# A nanobody against Nucleotide-binding oligomerization domain-containing protein 1

The target, from *Hondaea fermentalgiana*, is Nucleotide-binding oligomerization domain-containing protein 1, possibly just one domain: MMSDEDELNLLIEAIKNGETETSLYLNNIGDEGATALANALANNASLQTLSLSYNIIGDEGATALANALASNESLQTLK

The starting nanobody, numbered sequentially along its chain: QVQLVESGGGLVQAGGSLRLSCAASRRTGKIVAMAWFRQAPGKEREFVAKIKWDGGSTTYGDSVKGRFTISRDNAEYLVYLQMDSLKPEDTAVYYCAALVLEESPRGEYLNDYWGQGTQVTVSS

The predicted pose of the binder on its target:
Amino acid sequence: MMSDEDELNLLIEAIKNGETETSLYLNNIGDEGATALANALANNASLQTLSLSYNIIGDEGATALANALASNESLQTLK
Amino acid sequence: QVQLVESGGGLVQAGGSLRLSCAASRRTGKIVAMAWFRQAPGKEREFVAKIKWDGGSTTYGDSVKGRFTISRDNAEYLVYLQMDSLKPEDTAVYYCAALVLEESPRGEYLNDYWGQGTQVTVSS
Repeated sequence: MMSDEDELNLLIEAIKNGETETSLYLNNIGDEGATALANALANNASLQTLSLSYNIIGDEGATALANALASNESLQTLK
Repeated sequence: QVQLVESGGGLVQAGGSLRLSCAASRRTGKIVAMAWFRQAPGKEREFVAKIKWDGGSTTYGDSVKGRFTISRDNAEYLVYLQMDSLKPEDTAVYYCAALVLEESPRGEYLNDYWGQGTQVTVSS
């Protein structure tokens, strides 16, 4: 059985492992999770498609993600 | 990889009921969850309901709690949305989605799949 936390960890690890696409929806990512995701995105050069449909992300987390996306040059599609 | 097909949409009077169905086919990978979303014209897509495939736990959006019920048929990979006490505000295109655990040479990852949608119109 896969928990919401397991799903978020799978997303982050897929990014770190160099996948070109991955998705997560309906997860309470929170500020801490969004920061971890932002760090993975900032260091990533392979991910082209990321789908984050309807996740709960706090204000600080959303800011961290926006900063990481501004520096990321590989991502072509954010859903 | 998963292909999703919705059915059951239509026109219904306020206070009425509809049942939507979604069939998952061409399944590779492991379905982790299936969900319904909706989008009314000029509005952002809205979460409606989710069911985890293992264990069957459900989650509902605030606007539909108590009126809508998500359920599944494990063996046939079908998901249903029973919509009761319908309001004009429920008018939207309803989309079925699946979150799927897939594998590549680099490891496991999650990907999502979406149906093309079915129209629900609730007249006052």

All structures and outcomes here are computed predictions, untested by experiment.

## CDR3 and CDR2

The first design changes the binder's serine 104 to arginine. This CDR3 serine hydrogen-bonds to target Glu19. Predicted binding is reduced, and the complex cannot be modelled reliably. Arginine suits glutamate in charge, but may be too long here.

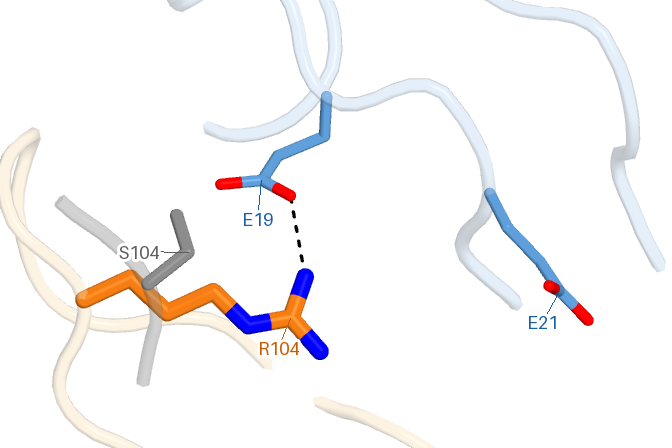
Serine 104 to arginine near Glu19 and Glu21, with the old side chain gray, the new orange and target residues blue. The close-ups each come from a single predicted structure, whose polar contacts are dashed; some don't hold up in repeat predictions, and the text doesn't count them.

In CDR2, lysine 52 to serine replaces a residue that forms salt bridges with target Asp4 and Glu7 and hydrogen-bonds to the Met2 backbone. Predicted binding is essentially unchanged, and the starting design stays. Ser52 makes no lasting contact, so those links seem dispensable, perhaps because water competes for them.

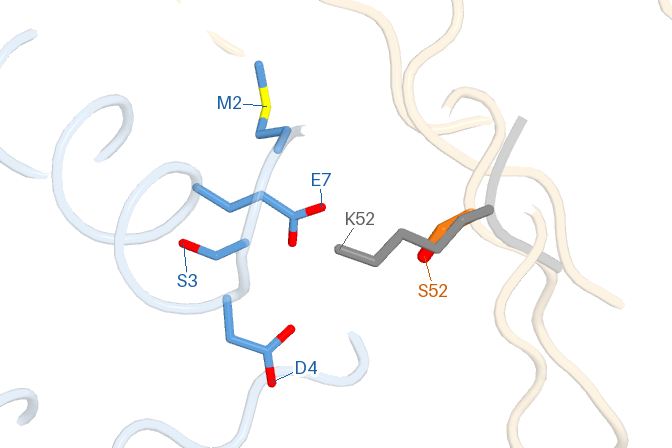
Lysine 52 to serine near target Met2, Asp4 and Glu7.

Next comes leucine 110 to glutamine. The leucine rests against target Glu7 and Leu10, while its backbone hydrogen-bonds to Thr22 and Ser23. This design ranks worse, with no dependable binding position. A polar amide is probably a poor partner for hydrophobic Leu10.

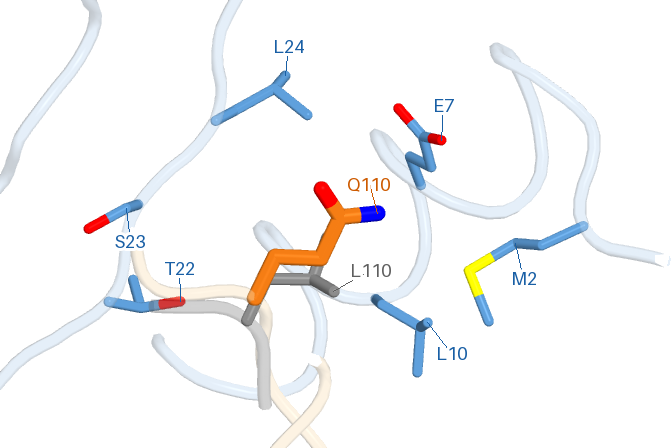
Leucine 110 to glutamine, overlaid on the earlier pose, near target Glu7, Leu10 and Ser23.

One design combines lysine 52 to asparagine, glutamate 108 to asparagine and leucine 110 to phenylalanine. Besides the lysine and leucine just described, it replaces a glutamate that grazes target Leu10 and Ala14. Predicted binding falls, and the pose is uncertain. The ring may crowd the leucine's site, though any of the three could be responsible.

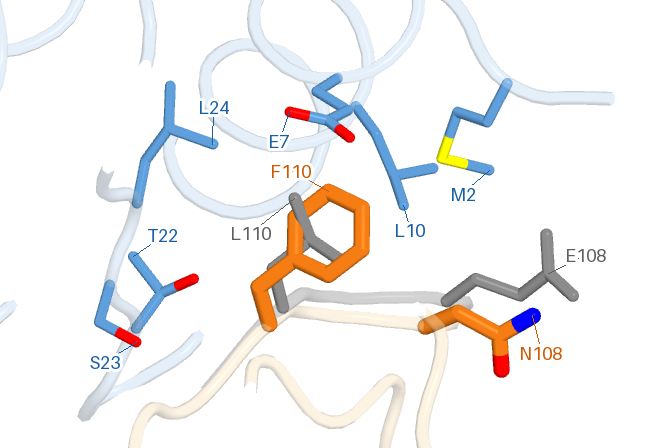
Leucine 110 to phenylalanine and glutamate 108 to asparagine, with target Glu7, Leu10 and Thr22.

## Along the target's Ser23 to Leu26

Binder Asp112 hydrogen-bonds to target Ser23 and Ser51 and lies against Tyr25; its backbone also bonds to Ser23. Changing aspartate 112 to proline reduces predicted binding and leaves no reliable pose. Proline has neither a carboxylate nor a backbone NH, so it likely disrupts this network.

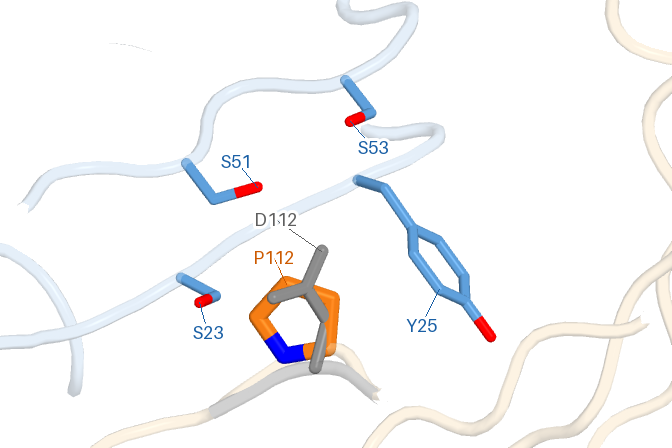
Aspartate 112 to proline, overlaid on the earlier pose, near target Ser23, Tyr25 and Ser51.

The next replacements are lysine 50 to arginine, leucine 99 to valine and glycine 107 to histidine. Lys50 contacts target Leu26 and bonds to its backbone. Leu99 lies on Ser23 and Tyr25, with a backbone hydrogen bond to the latter, and Gly107 brushes Glu19. The combination ranks worse. Without a trustworthy pose, contacts cannot explain why.

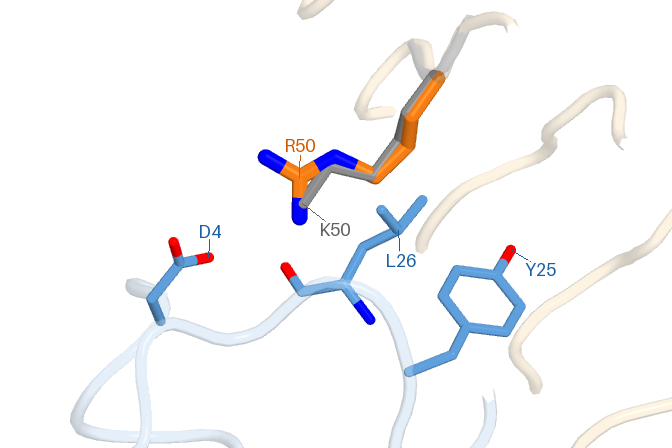
Lysine 50 to arginine, overlaid on the earlier pose, near target Asp4, Tyr25 and Leu26.

## Across the three loops

Valine 32 to glycine, lysine 52 to arginine and arginine 106 to isoleucine come together. Val32, in CDR1, touches target Met2, Lys52 reaches Asp4 and Glu7, and Arg106 lies along Asn17 to Glu19, its backbone bonded to Asn17. Predicted binding is reduced, and the nanobody's placement becomes unclear. Lost packing at 32 or 106 is one possible cause.

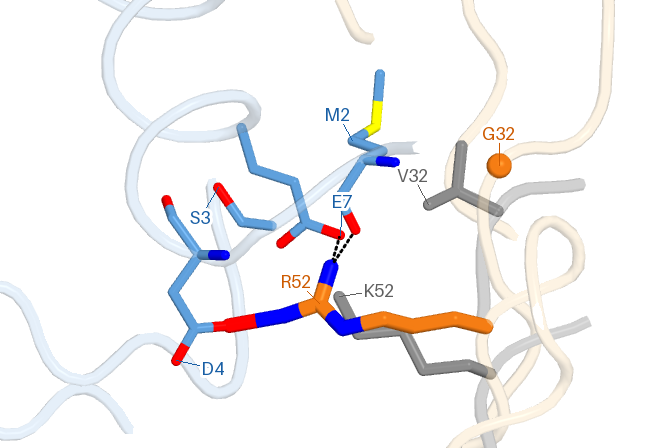
Lysine 52 to arginine and valine 32 to glycine near target Met2, Asp4 and Glu7.

Another design makes valine 32 to aspartate, glutamate 108 to tyrosine and asparagine 111 to lysine. The valine touches target Met2, the glutamate skims Leu10 and Ala14, and the asparagine hydrogen-bonds to Glu21 and Ser23. Predicted binding is greatly improved, making this the best design so far.

Lys111 packs against target Glu21 and forms a salt bridge with it. Tyr108 still only skims the helix, and Asp32 sits near the like-charged Glu7. Elsewhere, binder Arg45, Ala97 and Tyr109 gain packing on target Tyr54, Tyr25 and Thr22 respectively, while Lys52 loses its bridge to Asp4. The new charge pair is a plausible source of the gain, but the three replacements share the credit.

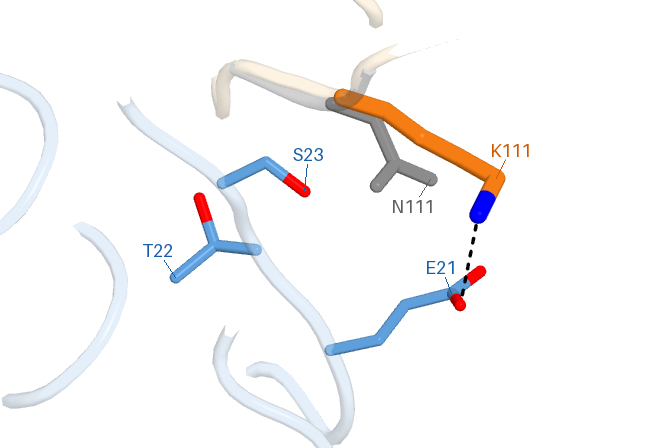
Asparagine 111 to lysine beside target Glu21, Thr22 and Ser23.

On this new background come aspartate 32 to isoleucine, aspartate 54 to serine and tyrosine 108 to proline. The old residues lie near target Glu7, against Met1 and lightly on Leu10 and Ala14, respectively. The result ranks worse than the best design so far. Ile32 packs on Met2 and Glu7, Pro108 packs on Leu10, and Lys52 regains Asp4. However, Ser54 hardly reaches Met1 and Leu99 loses target Ser23. These losses, or a loop stiffened by proline, may outweigh the relief of charge repulsion.

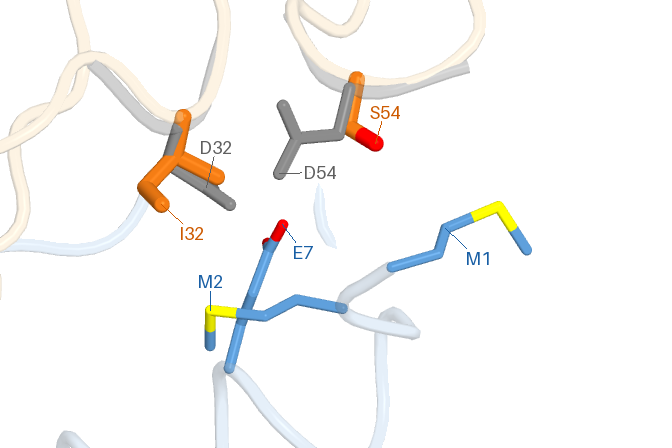
Aspartate 32 to isoleucine and aspartate 54 to serine near target Met1, Met2 and Glu7.

Aspartate 54 to tyrosine, serine 104 to lysine and aspartate 112 to leucine alter the binder's contacts with target Met1, Glu19 and Ser23/Ser51, respectively. Predicted binding drops sharply, and no convincing pose emerges. Two polar side-chain attachments are replaced at once, and either could matter.

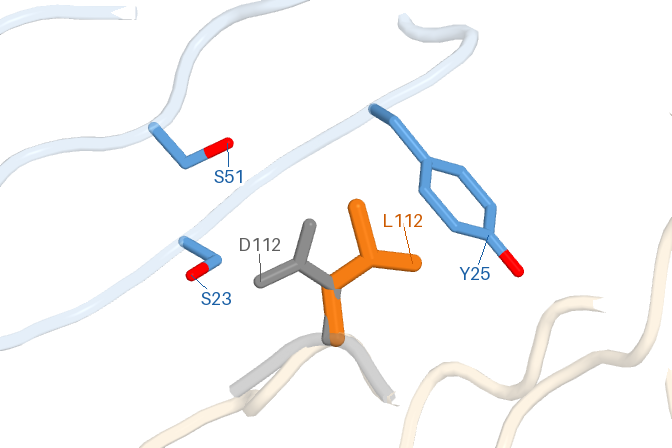
Aspartate 112 to leucine, overlaid on the earlier pose, near target Ser23, Tyr25 and Ser51.

Serine 104 to lysine is then tried alone, replacing the hydrogen-bond partner of target Glu19. It ranks far worse, again without a reliable pose, so this replacement could account for the previous drop. As with arginine, a long side chain seems unsuitable despite its complementary charge.

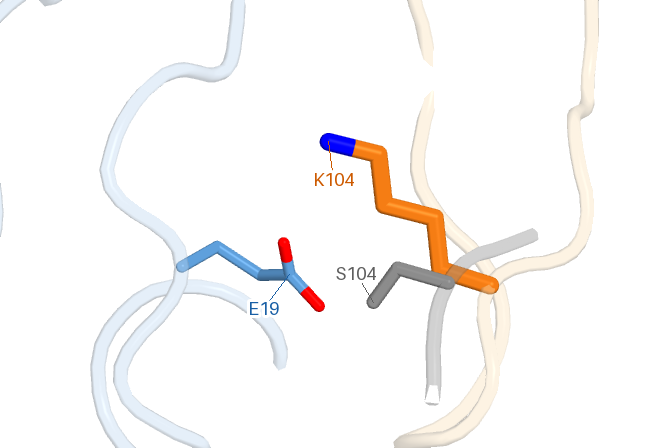
Serine 104 to lysine beside target Glu19.

## Around the target's Tyr25 and Glu21

The following design has alanine 33 to proline, alanine 35 to leucine and leucine 99 to valine. Both alanines lightly touch target Tyr25, Ala35 also brushes Leu26, and Leu99 spans Ser23 to Tyr25. Predicted binding is greatly reduced. Pro33 makes no stable contact, Leu35 only grazes Leu26, and Val99 hardly meets Tyr25, losing the backbone hydrogen bond. Binder Phe37 shifts from Leu26 to Tyr25. Weaker packing along this stretch is a likely cause, though no replacement is isolated.

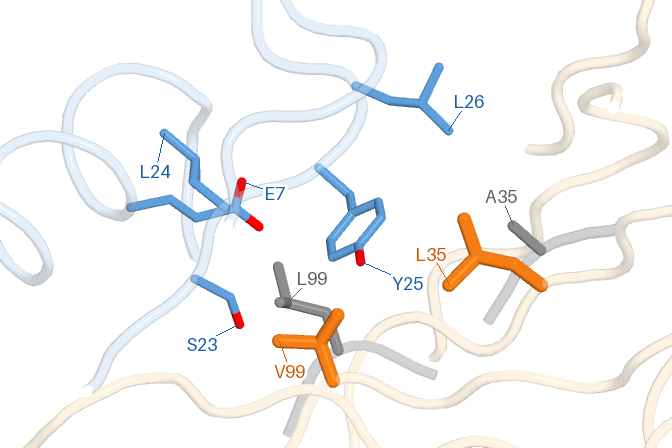
Leucine 99 to valine and alanine 35 to leucine along target Ser23 to Leu26.

Lysine 111 to valine exchanges the residue paired with target Glu21. This design ranks far worse. Val111 makes only glancing contact with Glu21 and Ser23, and binder Ala97 and Tyr109 lose their packing on Tyr25 and Thr22. The lysine's reach and charge probably help seat the surrounding loop.

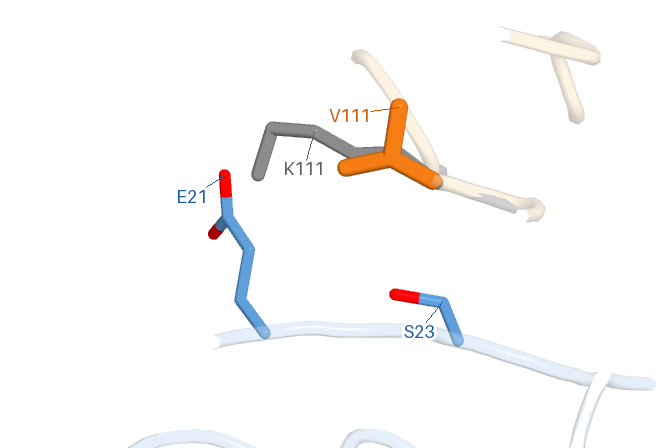
Lysine 111 to valine near target Glu21 and Ser23.

Aspartate 32 to glutamate, serine 104 to methionine and aspartate 112 to glutamate lengthen the side chains facing target Glu7, Glu19 and Ser23, respectively. A large fall in predicted binding follows, with the pose unresolved. That fits a preference for a short residue at 104, although either glutamate may contribute.

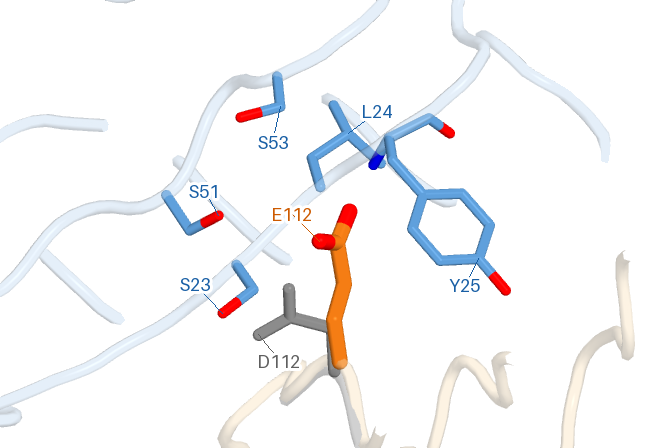
Aspartate 112 to glutamate, overlaid on the earlier pose, near target Ser23, Tyr25 and Ser51.

## Facing the target's N-terminal end

Glycine 55 to aspartate adds a side chain where CDR2 just brushes target Met1. Predicted binding is reduced. Asp55 packs on Met1 and binder Ala35 on Tyr25, so the contacts do not explain the loss. The loop may need glycine's flexibility, or the acidic target may disfavor extra negative charge.

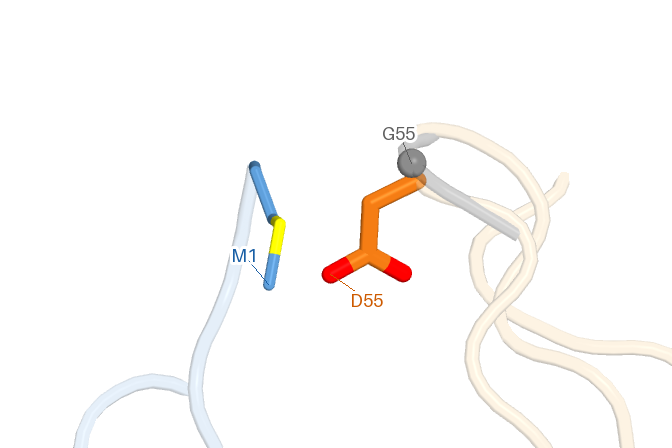
Glycine 55 to aspartate beside target Met1.

Alanine 33 to lysine replaces a CDR1 residue in slight contact with target Tyr25. The design ranks far better and is carried forward. Lys33 forms a salt bridge with Glu7, packs on Tyr25 and hydrogen-bonds to the backbones of Tyr25 and Leu26. Binder Ala98 gains a backbone hydrogen bond to Tyr25, while Tyr109 loses Thr22. Lysine likely suits this site because its hydrocarbon stem covers the tyrosine while its charged tip finds several partners.

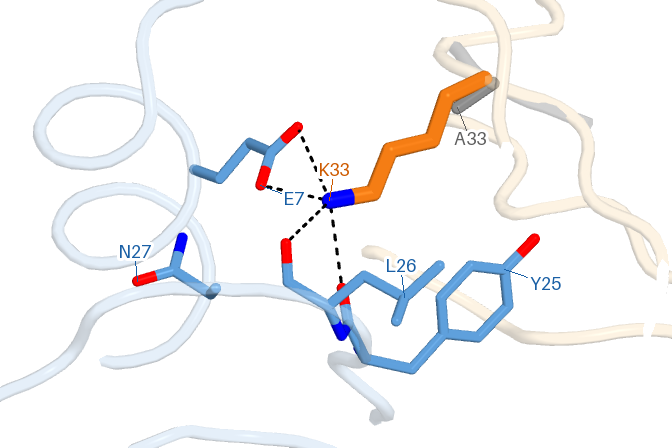
Alanine 33 to lysine among target Glu7, Tyr25, Leu26 and Asn27.

## What this target wants

The best design overall carries Asp32, Lys33, Tyr108 and Lys111, ranks far better than the start and has a confidently predicted interface: QVQLVESGGGLVQAGGSLRLSCAASRRTGKIDKMAWFRQAPGKEREFVAKIKWDGGSTTYGDSVKGRFTISRDNAEYLVYLQMDSLKPEDTAVYYCAALVLEESPRGYYLKDYWGQGTQVTVSS

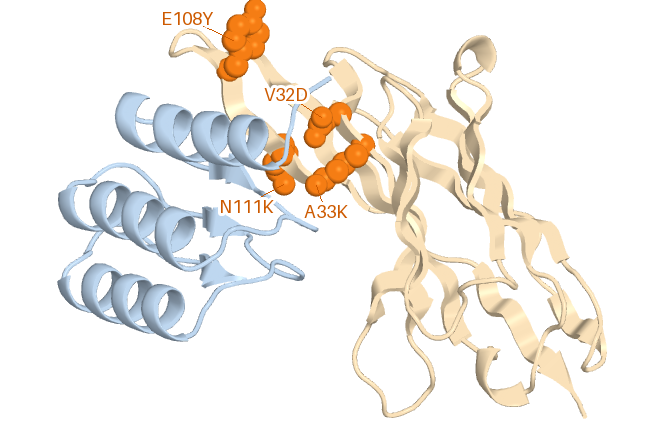
The final complex, with the target pale blue, the binder pale orange and the changed side chains as orange spheres.

The predictions favor lysine at binder position 33, linking target Glu7 to Tyr25 and Leu26, and at 111, against Glu21, although the final model shows packing there without the salt bridge. They favor keeping hydrophobic Leu110 against target Leu10, small polar Ser104 at Glu19, Asp112 at Ser23 and Gly55 in CDR2. Binder Leu99 along Ser23 to Tyr25, and framework Phe37 and Phe47 on Leu26, also form part of the interface, though none is tested alone. Lys52 appears replaceable in the starting design, and the separate value of Asp32 and Tyr108 is unknown.

The replacements to avoid, by these predictions, are long side chains at 104, glutamine at 110, valine at 111, proline at 112 and aspartate at 55. Positive charge appears to help against this acidic target only where the side chain fits.